A glutamate that offers a binder both its backbone and its charge marks this site on the [ribosomal protein bS18]-alanine N-acetyltransferase from Myxococcia. It sits on an acidic strand, beside a helix bearing hydrophobic and charged side chains.

The target: MTHHDLPKVMDIQRVAFTNPWSFDMVQKELTQEWSTVLLVEEDGPGGVEVRGFSIFWLVTDEMHLLNVAIDHAHRRRGLGRLVIEASLEKARAHKCRIATLEVRRSNDAAIALYGSLGFRAVGMRPAYYTDNREDAVVMIKDF

The starting nanobody: QVQLQESGGGLVQAGGSLRLSCAASGNISSINAMGWYRQAPGKEREFVAAITNEGPTVYADSVKGRFTISRDNAKNTVYLQMNSLKPEDTAVYYCASMGREYWGQGTQVTVSS

Here is the predicted structure of the unmutated complex.
């Protein structure tokens, strides 16, 4: 991912989340050595289109999956699974021992998807999300 | 129940191109995405690129802009077009279903300087 992809990533962020990351937060990830942004891309009439992304950190032997979003118009095409699987493969190549994430307690679809990829719930962070004080489920995958 | 067969590897000079093919056969209706992986001697197998049945793709940063993954649904075949090849691209290239359930035997790509 490069700076030229930021506008499309931000468009997806604003639609996908009630409390989206700011432009500056996503831009900062492009400059961090431990951070990766993977893009889901598709050829379209005007060229290559961004359909989704993941943002994750690889730190020592741990992967931290921070943010995943798919363009609303392109959901239910398996793209979330695709980008998460690609992200996990990068963690395997980095020799990570575990991957971790937080997800809204109400997000049954995401929790089910992560479960199908080998993540398991290990805890809760009460009132983690500031917009509605929703709990986060903490999930971990062992490699 | 699923068989994957790579072809198209070989020896090429730096800056050259190769096109790899992965033909899939058997009970392939359960495979939603296919990918290319590579393993250089003494290194871990690494992700190169993936494509869904519907067309969307993901690339590793190390190959983005040089490699293109594509598919022909009528032939149940996934391709990897590799351009601007570097000695660092030397590896055995494998196709696999995403999720790592099915793997091909691999095809050697050697890029000489």
């Amino acid at each position: 991912m490069t700076h030229h992809d930021l506008p499309k990533v931000m468009d997806i962020q604003r639609v996908a989340f009630t409390n989206p990351w700011s432009f500056d937060m996503v831009q900062k990830e492009l400059t961090q050595e431990w951070s990766t942004v993977l893009l889901v891309e598709e050829d379209g009439p005007g060229g290559v289109e961004v359909r989704g992304f993941s943002i994750f950190w690889l730190v020592t032997d741990e992967m931290h999956l921070l943010n995943v979003a798919i363009d609303h118009a392109h959901r239910r095409r398996g793209l979330g699974r695709l980008v998460i699987e690609a992200s996990l493969e990068k963690a395997r190549a980095h020799k990570c021992r575990i991957a971790t994430l937080e997800v809204r307690r109400s997000n049954d679809a995401a929790i089910a998807l992560y479960g199908s990829l080998g993540f398991r719930a290990v805890g809760m962070r009460p009132a983690y999300y500031t917009d509605n004080r929703e709990d986060a489920v903490v999930m971990i995958k062992d490699f | 129940q699923v068989q994957l067969q790579e072809s198209g590897g070989g020896l090429v000079q730096a800056g050259g191109s190769l096109r790899l093919s992965c033909a899939a056969s058997g009970n392939i209706s359960s495979i939603n995405a296919m990918g290319w992986y590579r393993q250089a001697p003494g290194k871990e197998r690494e992700f190169v690129a993936a494509i869904t049945n519907e067309g969307p793709t993901v690339y590793a940063d190390s190959v983005k802009g040089r490699f293109t993954i594509s598919r022909d649904n009528a032939k149940n075949t996934v391709y990897l077009q590799m351009n601007s090849l570097k000695p660092e691209d030397t590896a055995v290239y494998y196709c696999a279903s995403m999720g790592r359930e099915y793997w091909g035997q691999g095809t050697q790509v050697t890029v000489s300087s």

Numbering is sequential along each chain, not by an antibody scheme. All structures and binding effects are computed, and none has been tested experimentally. Each variant is compared with the parent sequence, the best design so far.

## A shorter acid

The binder's Glu54, in CDR2, rests against the target's Arg77 and forms a salt bridge with it. Is predicted binding better with aspartate in place of Glu54?

Better, the prediction says, and Asp54 is kept. The bridge survives without the packing, so the shorter, less flexible acid may pair more economically.

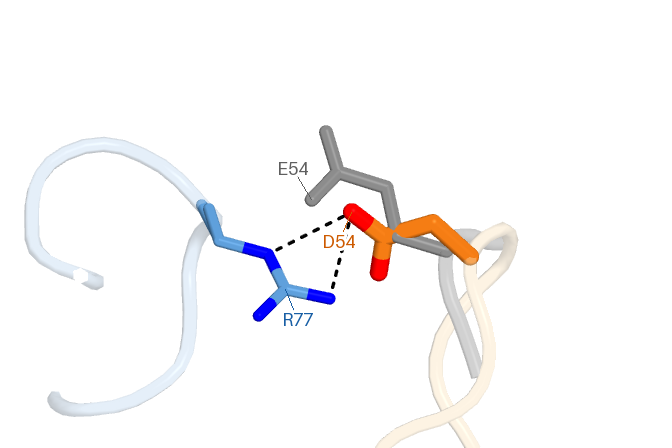
Aspartate (orange) in place of Glu54 (gray), beside the target's Arg77 (blue). Each close-up shows one of several predicted models, with close polar atoms joined by dashes; the description keeps to bonds found in a majority of the models.

## Charge at position 57

CDR2's Thr57 hydrogen-bonds to the backbone of the target's Glu41 through both its backbone and its hydroxyl. Which is predicted to bind more strongly, the parent sequence or a variant with aspartate in place of Thr57?

The parent, by a wide predicted margin. The variant has no reliable binding position, perhaps because the acidic strand repels aspartate.

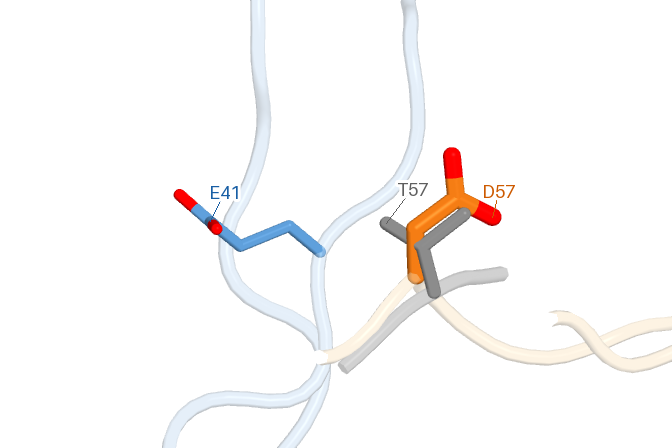
Aspartate in place of Thr57, overlaid on the parent's pose near the target's Glu41.

## Across two loops

The binder's Thr52 contacts the target's Leu82, and Gly55 grazes its Glu41. CDR3's Arg100 pairs with the target's Glu89 and lies against its Arg92. Would tyrosine in place of Thr52, threonine in place of Gly55 and asparagine in place of Arg100 be expected to compromise the hold?

Yes, severely, as modelled. No convincing complex forms, and the lost salt bridge is only one possible cause.

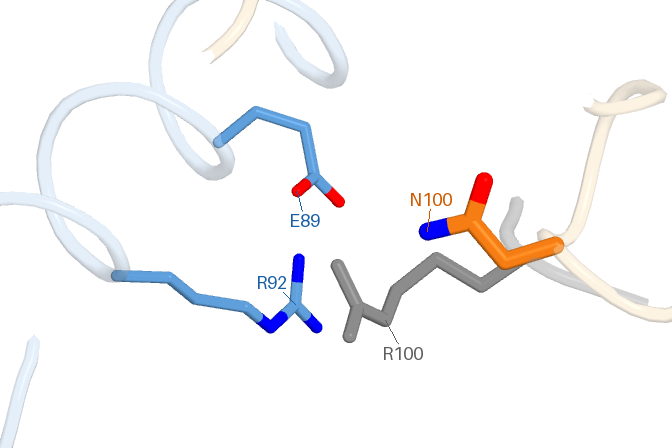
Asparagine in place of Arg100, overlaid on the parent's pose near the target's Glu89 and Arg92.

## Three alanines

CDR2's Pro56 nestles against the target's Glu42, Arg77 and Leu79, Thr57 holds the strand, and CDR3's Met98 touches the target's Glu85. Will alanine in place of all three let the modelled binder engage more strongly?

No, far less strongly, by prediction. Its placement becomes uncertain, plausibly because too much contact surface is removed.

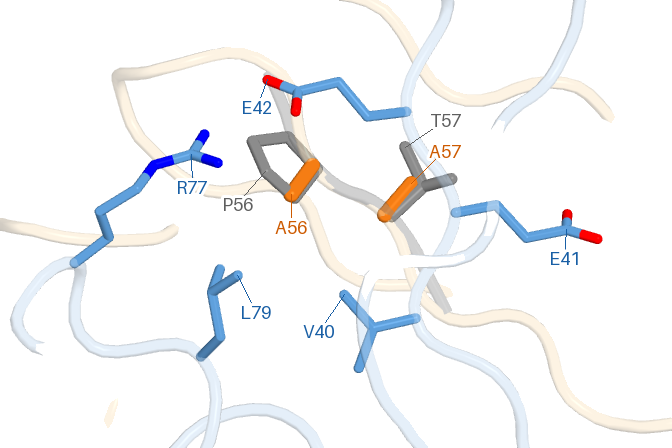
Alanines in place of Pro56 and Thr57, near the target's Glu41, Glu42 and Leu79.

## Larger side chains

The binder's Asp54 and Pro56 both meet the target's Arg77, while Met98 meets its Glu85. What should we expect from glutamate in place of Asp54, isoleucine in place of Pro56 and arginine in place of Met98?

Much weaker predicted binding, with no dependable pose. Glutamate undoes the earlier gain, but all three substitutions could contribute.

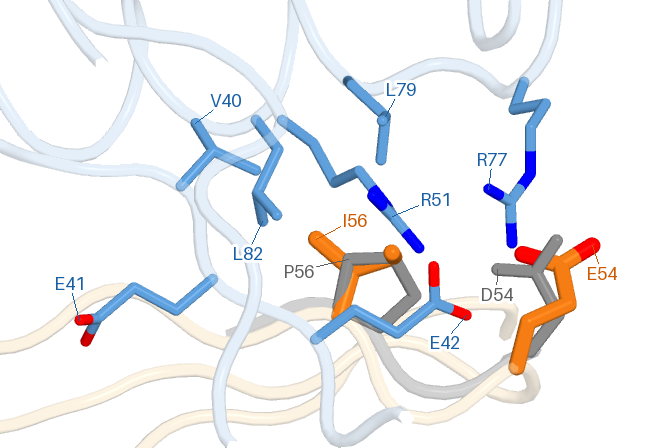
Isoleucine in place of Pro56 and glutamate in place of Asp54, near the target's Arg77 and Leu79.

## Lysine beside an acid

The binder's Met98 leans on the target's Glu85. Is lysine in place of Met98 worth it?

Probably not: computed binding falls sharply, and the binder finds no settled position. Methionine's nonpolar packing may matter more here than an opposite charge.

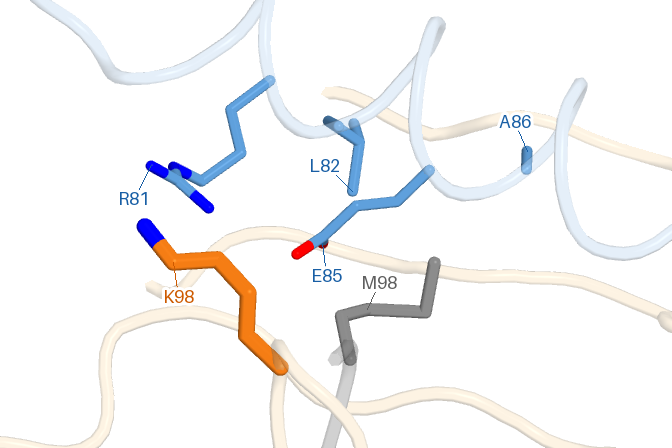
Lysine in place of Met98, near the target's Arg81, Leu82 and Glu85.

## Redistributing acids

The backbone of CDR3's Gly99 hydrogen-bonds to the target's Glu85, while Asp54 and Thr57 hold its Arg77 and Glu41. Is computed binding better with leucine in place of Asp54, glutamate in place of Thr57 and aspartate in place of Gly99?

No, it is predicted to be worse, and the binder docks differently. Leu54 meets the target's Glu62 and Ile98, and Glu57 has no lasting partner. Asp99 hydrogen-bonds to the target's Trp21 and Tyr128 but approaches its like-charged Glu102. These contacts apparently cannot replace the originals.

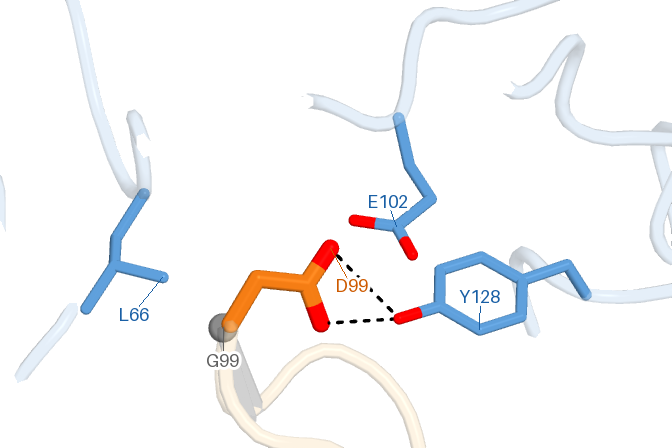
Aspartate in place of Gly99, with the parent overlaid on the variant's pose near the target's Glu102 and Tyr128.

## More hydrocarbon

CDR2's Val58 fits among the target's Leu38, Val40, Leu82 and Ala86, while Asp54 and Gly99 hold its Arg77 and Glu85. Would leucines in place of Asp54 and Val58, with isoleucine in place of Gly99, loosen the modelled grip?

Yes, greatly, in the prediction, which yields no trustworthy pose. Crowding and the lost salt bridge are both plausible causes.

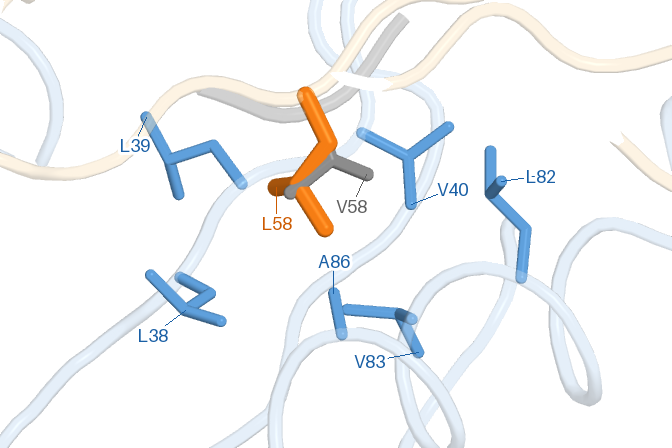
Leucine in place of Val58, overlaid on the parent's pose among the target's Leu38, Val40 and Leu82.

## More polarity

The binder's Pro56 lies by the target's Glu42 and Leu79, Met98 by its Glu85, and Arg100 by its Glu89. Will aspartates in place of Pro56 and Arg100, with asparagine in place of Met98, strengthen the computed engagement?

No, a large loss is predicted, and the docking is unresolved. Both new acids would face target glutamates, suggesting repulsion.

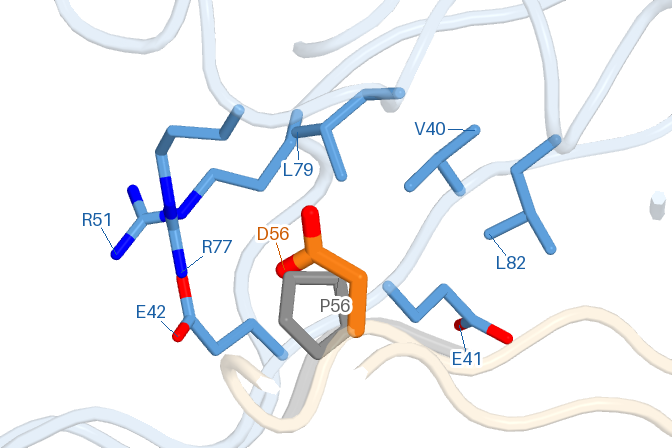
Aspartate in place of Pro56, overlaid on the parent's pose near the target's Glu42 and Leu79.

## A ring at position 57

The parent sequence still carries only the Asp54 substitution, and its Thr57 bonds to the backbone of the target's Glu41. What might phenylalanine in place of Thr57 do to binding?

It is expected to strengthen it, and Phe57 is kept. The backbone pairing persists, and the ring covers the target's Glu41 and Glu42. That packing seems to outweigh losing the hydroxyl and Val58's contact with the target's Ala86.

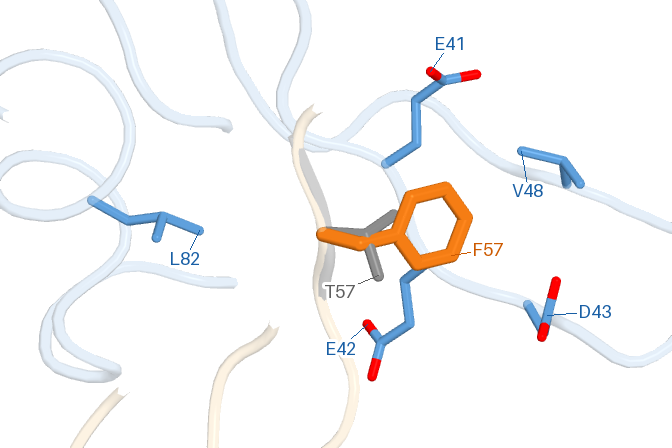
Phenylalanine in place of Thr57, near the target's Glu41, Glu42 and Val48.

## A ring next door

The binder's Pro56 touches the target's Glu42, Arg77 and Leu79. Is phenylalanine in place of Pro56 worthwhile?

Not for binding: little change is expected, so proline stays. The ring additionally reaches the target's Arg51 and His74, and Phe57 reaches its Asp43, but these contacts don't explain the flat result.

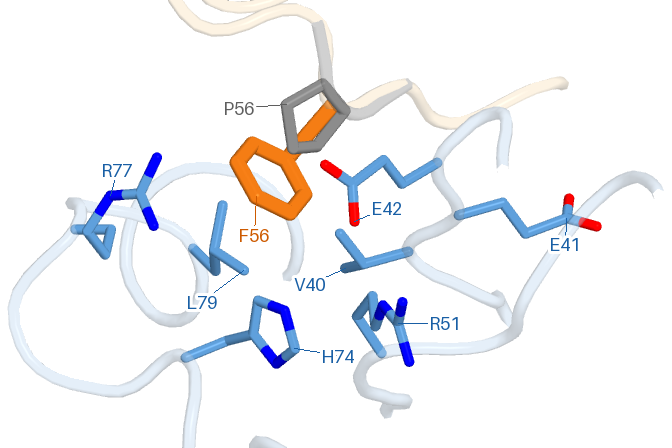
Phenylalanine in place of Pro56, near the target's Arg51, His74 and Leu79.

## All three loops

CDR1's Asn32 has no steady partner, Thr52 rests on the target's Leu82, and Gly99 now only brushes its Glu85. Is modelled binding better with arginine in place of Asn32 and serines in place of Thr52 and Gly99?

Yes, by prediction, and all three carry forward. Arg32 forms a salt bridge with the target's Glu85 and lies against its Arg81 despite their like charges. The serines make only faint contact, and Val58 regains the target's Ala86. The new bridge is a plausible cause, though no variant isolates it.

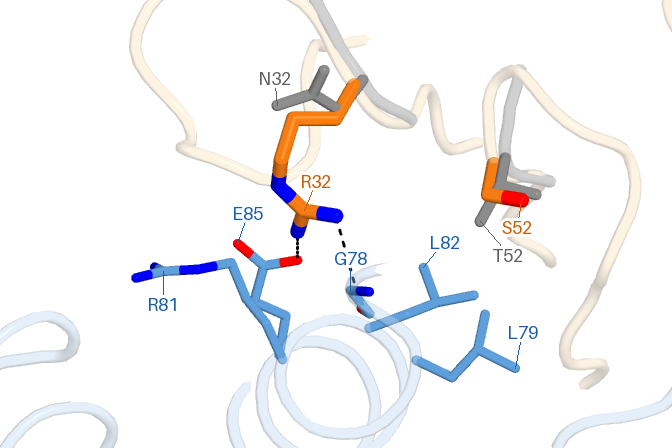
Arginine in place of Asn32 and serine in place of Thr52, near the target's Arg81, Leu82 and Glu85.

## Reworking CDR2

The binder's Asp54 and Pro56 meet the target's Arg77, and Phe57 covers its Glu41, Glu42 and Val48. Which is expected to bind more strongly, the parent sequence or a variant with arginine in place of Asp54, phenylalanine in place of Pro56 and threonine in place of Phe57?

The parent is predicted to be far stronger. Although Phe56 packs broadly, Arg54 faces the target's Arg77 and Thr57 gives up the ring's contacts. Repulsion and lost packing probably combine.

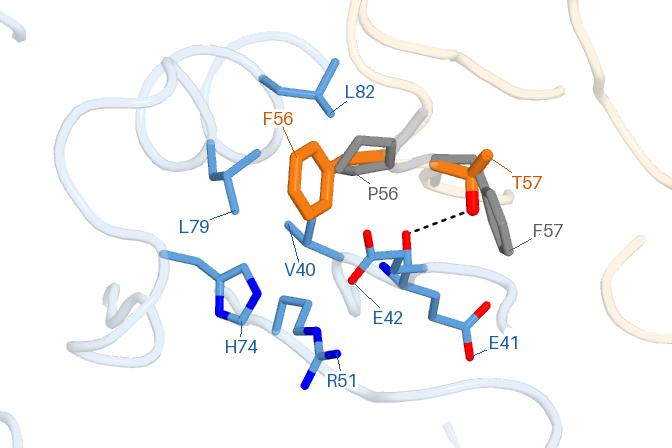
Phenylalanine in place of Pro56 and threonine in place of Phe57, near the target's Glu41, Glu42 and His74.

## Branched side chains

The binder's Pro56 adjoins the target's Glu42, Arg77 and Leu79, and Met98 its Glu85. Would isoleucine in place of Pro56 and leucine in place of Met98 compromise the predicted hold?

Yes, the modelled loss is large. Ile56 gains neighbors, but the binder's Glu44, Val58 and Asp61 lose the target's Ala93, Leu82 and Met1, respectively. The new shapes may nudge the wider interface out of alignment.

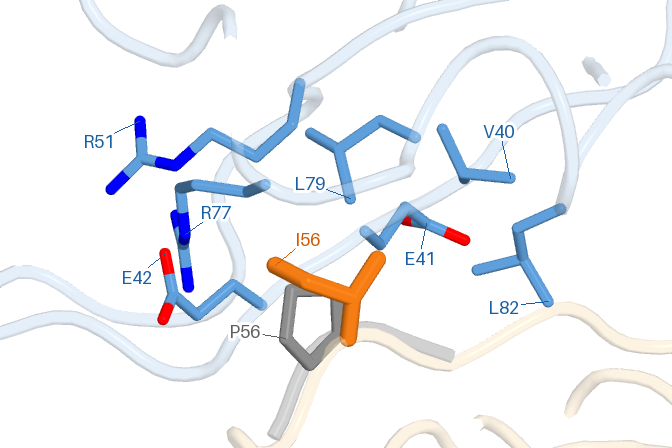
Isoleucine in place of Pro56, near the target's Val40, Arg51 and Leu82.

## Around the target's Glu85

The binder's Arg32 pairs with this acid, and Met98 rests against it. Will lysine in place of Arg32 and leucine in place of Met98 tighten computed binding?

No, predicted binding weakens. Leu98 touches the target's Leu82 and Glu85, but Lys32 finds no steady partner, suggesting that charge alone cannot replace arginine.

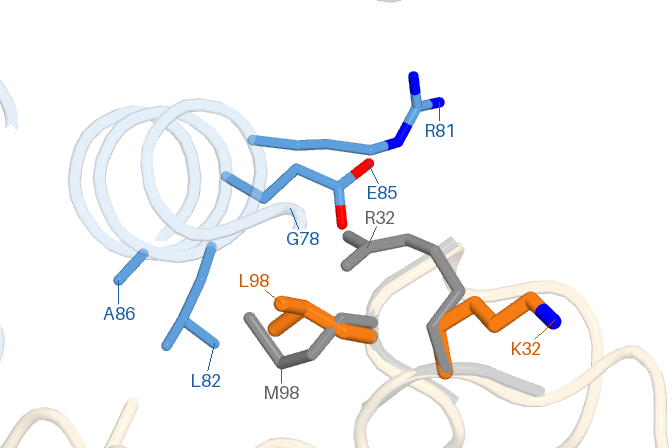
Leucine in place of Met98 and lysine in place of Arg32, near the target's Arg81, Leu82 and Glu85.

## An amide and a hydroxyl

The binder's Ser52 skims the target's Leu82, while Phe57 lies along the acidic strand. Are asparagine in place of Ser52 and tyrosine in place of Phe57 worth it?

Probably: a gain is predicted, and both are kept. Asn52 hydrogen-bonds to the backbone of the target's Arg77 and contacts its Leu82. Tyr57 preserves the strand pairing and adds a hydrogen bond to the target's Asp43. Either or both could explain the gain.

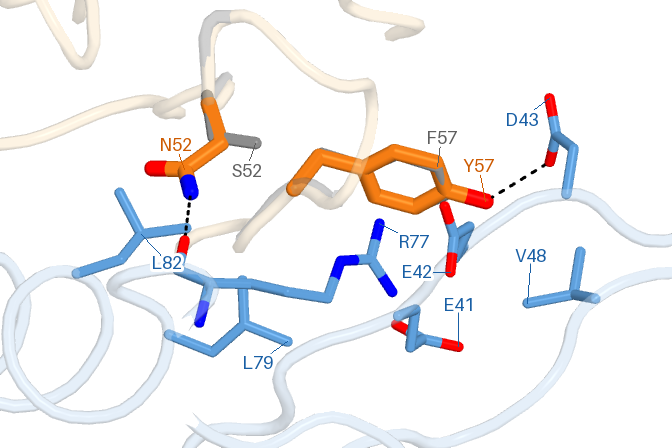
Tyrosine in place of Phe57 and asparagine in place of Ser52, near the target's Asp43, Arg77 and Leu82.

## What this target wants

That variant is the best overall, with far better predicted binding than the start. It carries Arg32, Asn52, Asp54, Tyr57 and Ser99.

Its sequence: QVQLQESGGGLVQAGGSLRLSCAASGNISSIRAMGWYRQAPGKEREFVAAINNDGPYVYADSVKGRFTISRDNAKNTVYLQMNSLKPEDTAVYYCASMSREYWGQGTQVTVSS

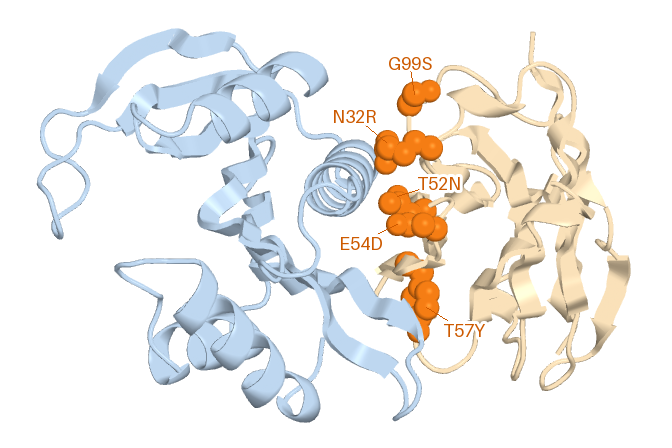
The final complex, with the target pale blue, the binder pale orange and side chains that differ from the start as orange spheres.

The predictions favor an interface built around CDR2. Position 57 suits an aromatic residue whose backbone pairs with the target's Glu41, and position 54 suits a short acid facing its Arg77. Both preferences rest on single substitutions. The binder's Asn52 and Arg32 are supported only in combination with other changes.

The favored design also retains Pro56, Val58 and Met98 for nonpolar packing, and Arg100 opposite the target's Glu89. In the binder's framework, Tyr37 and Phe47 lie on the helix, and Lys64 pairs with the target's Glu41.

The predictions disfavor aspartate at binder position 57 and lysine at 98. Less directly, they argue against an acid or isoleucine at 56, a larger residue at 58, and giving up the salt bridges at 32, 54 and 100.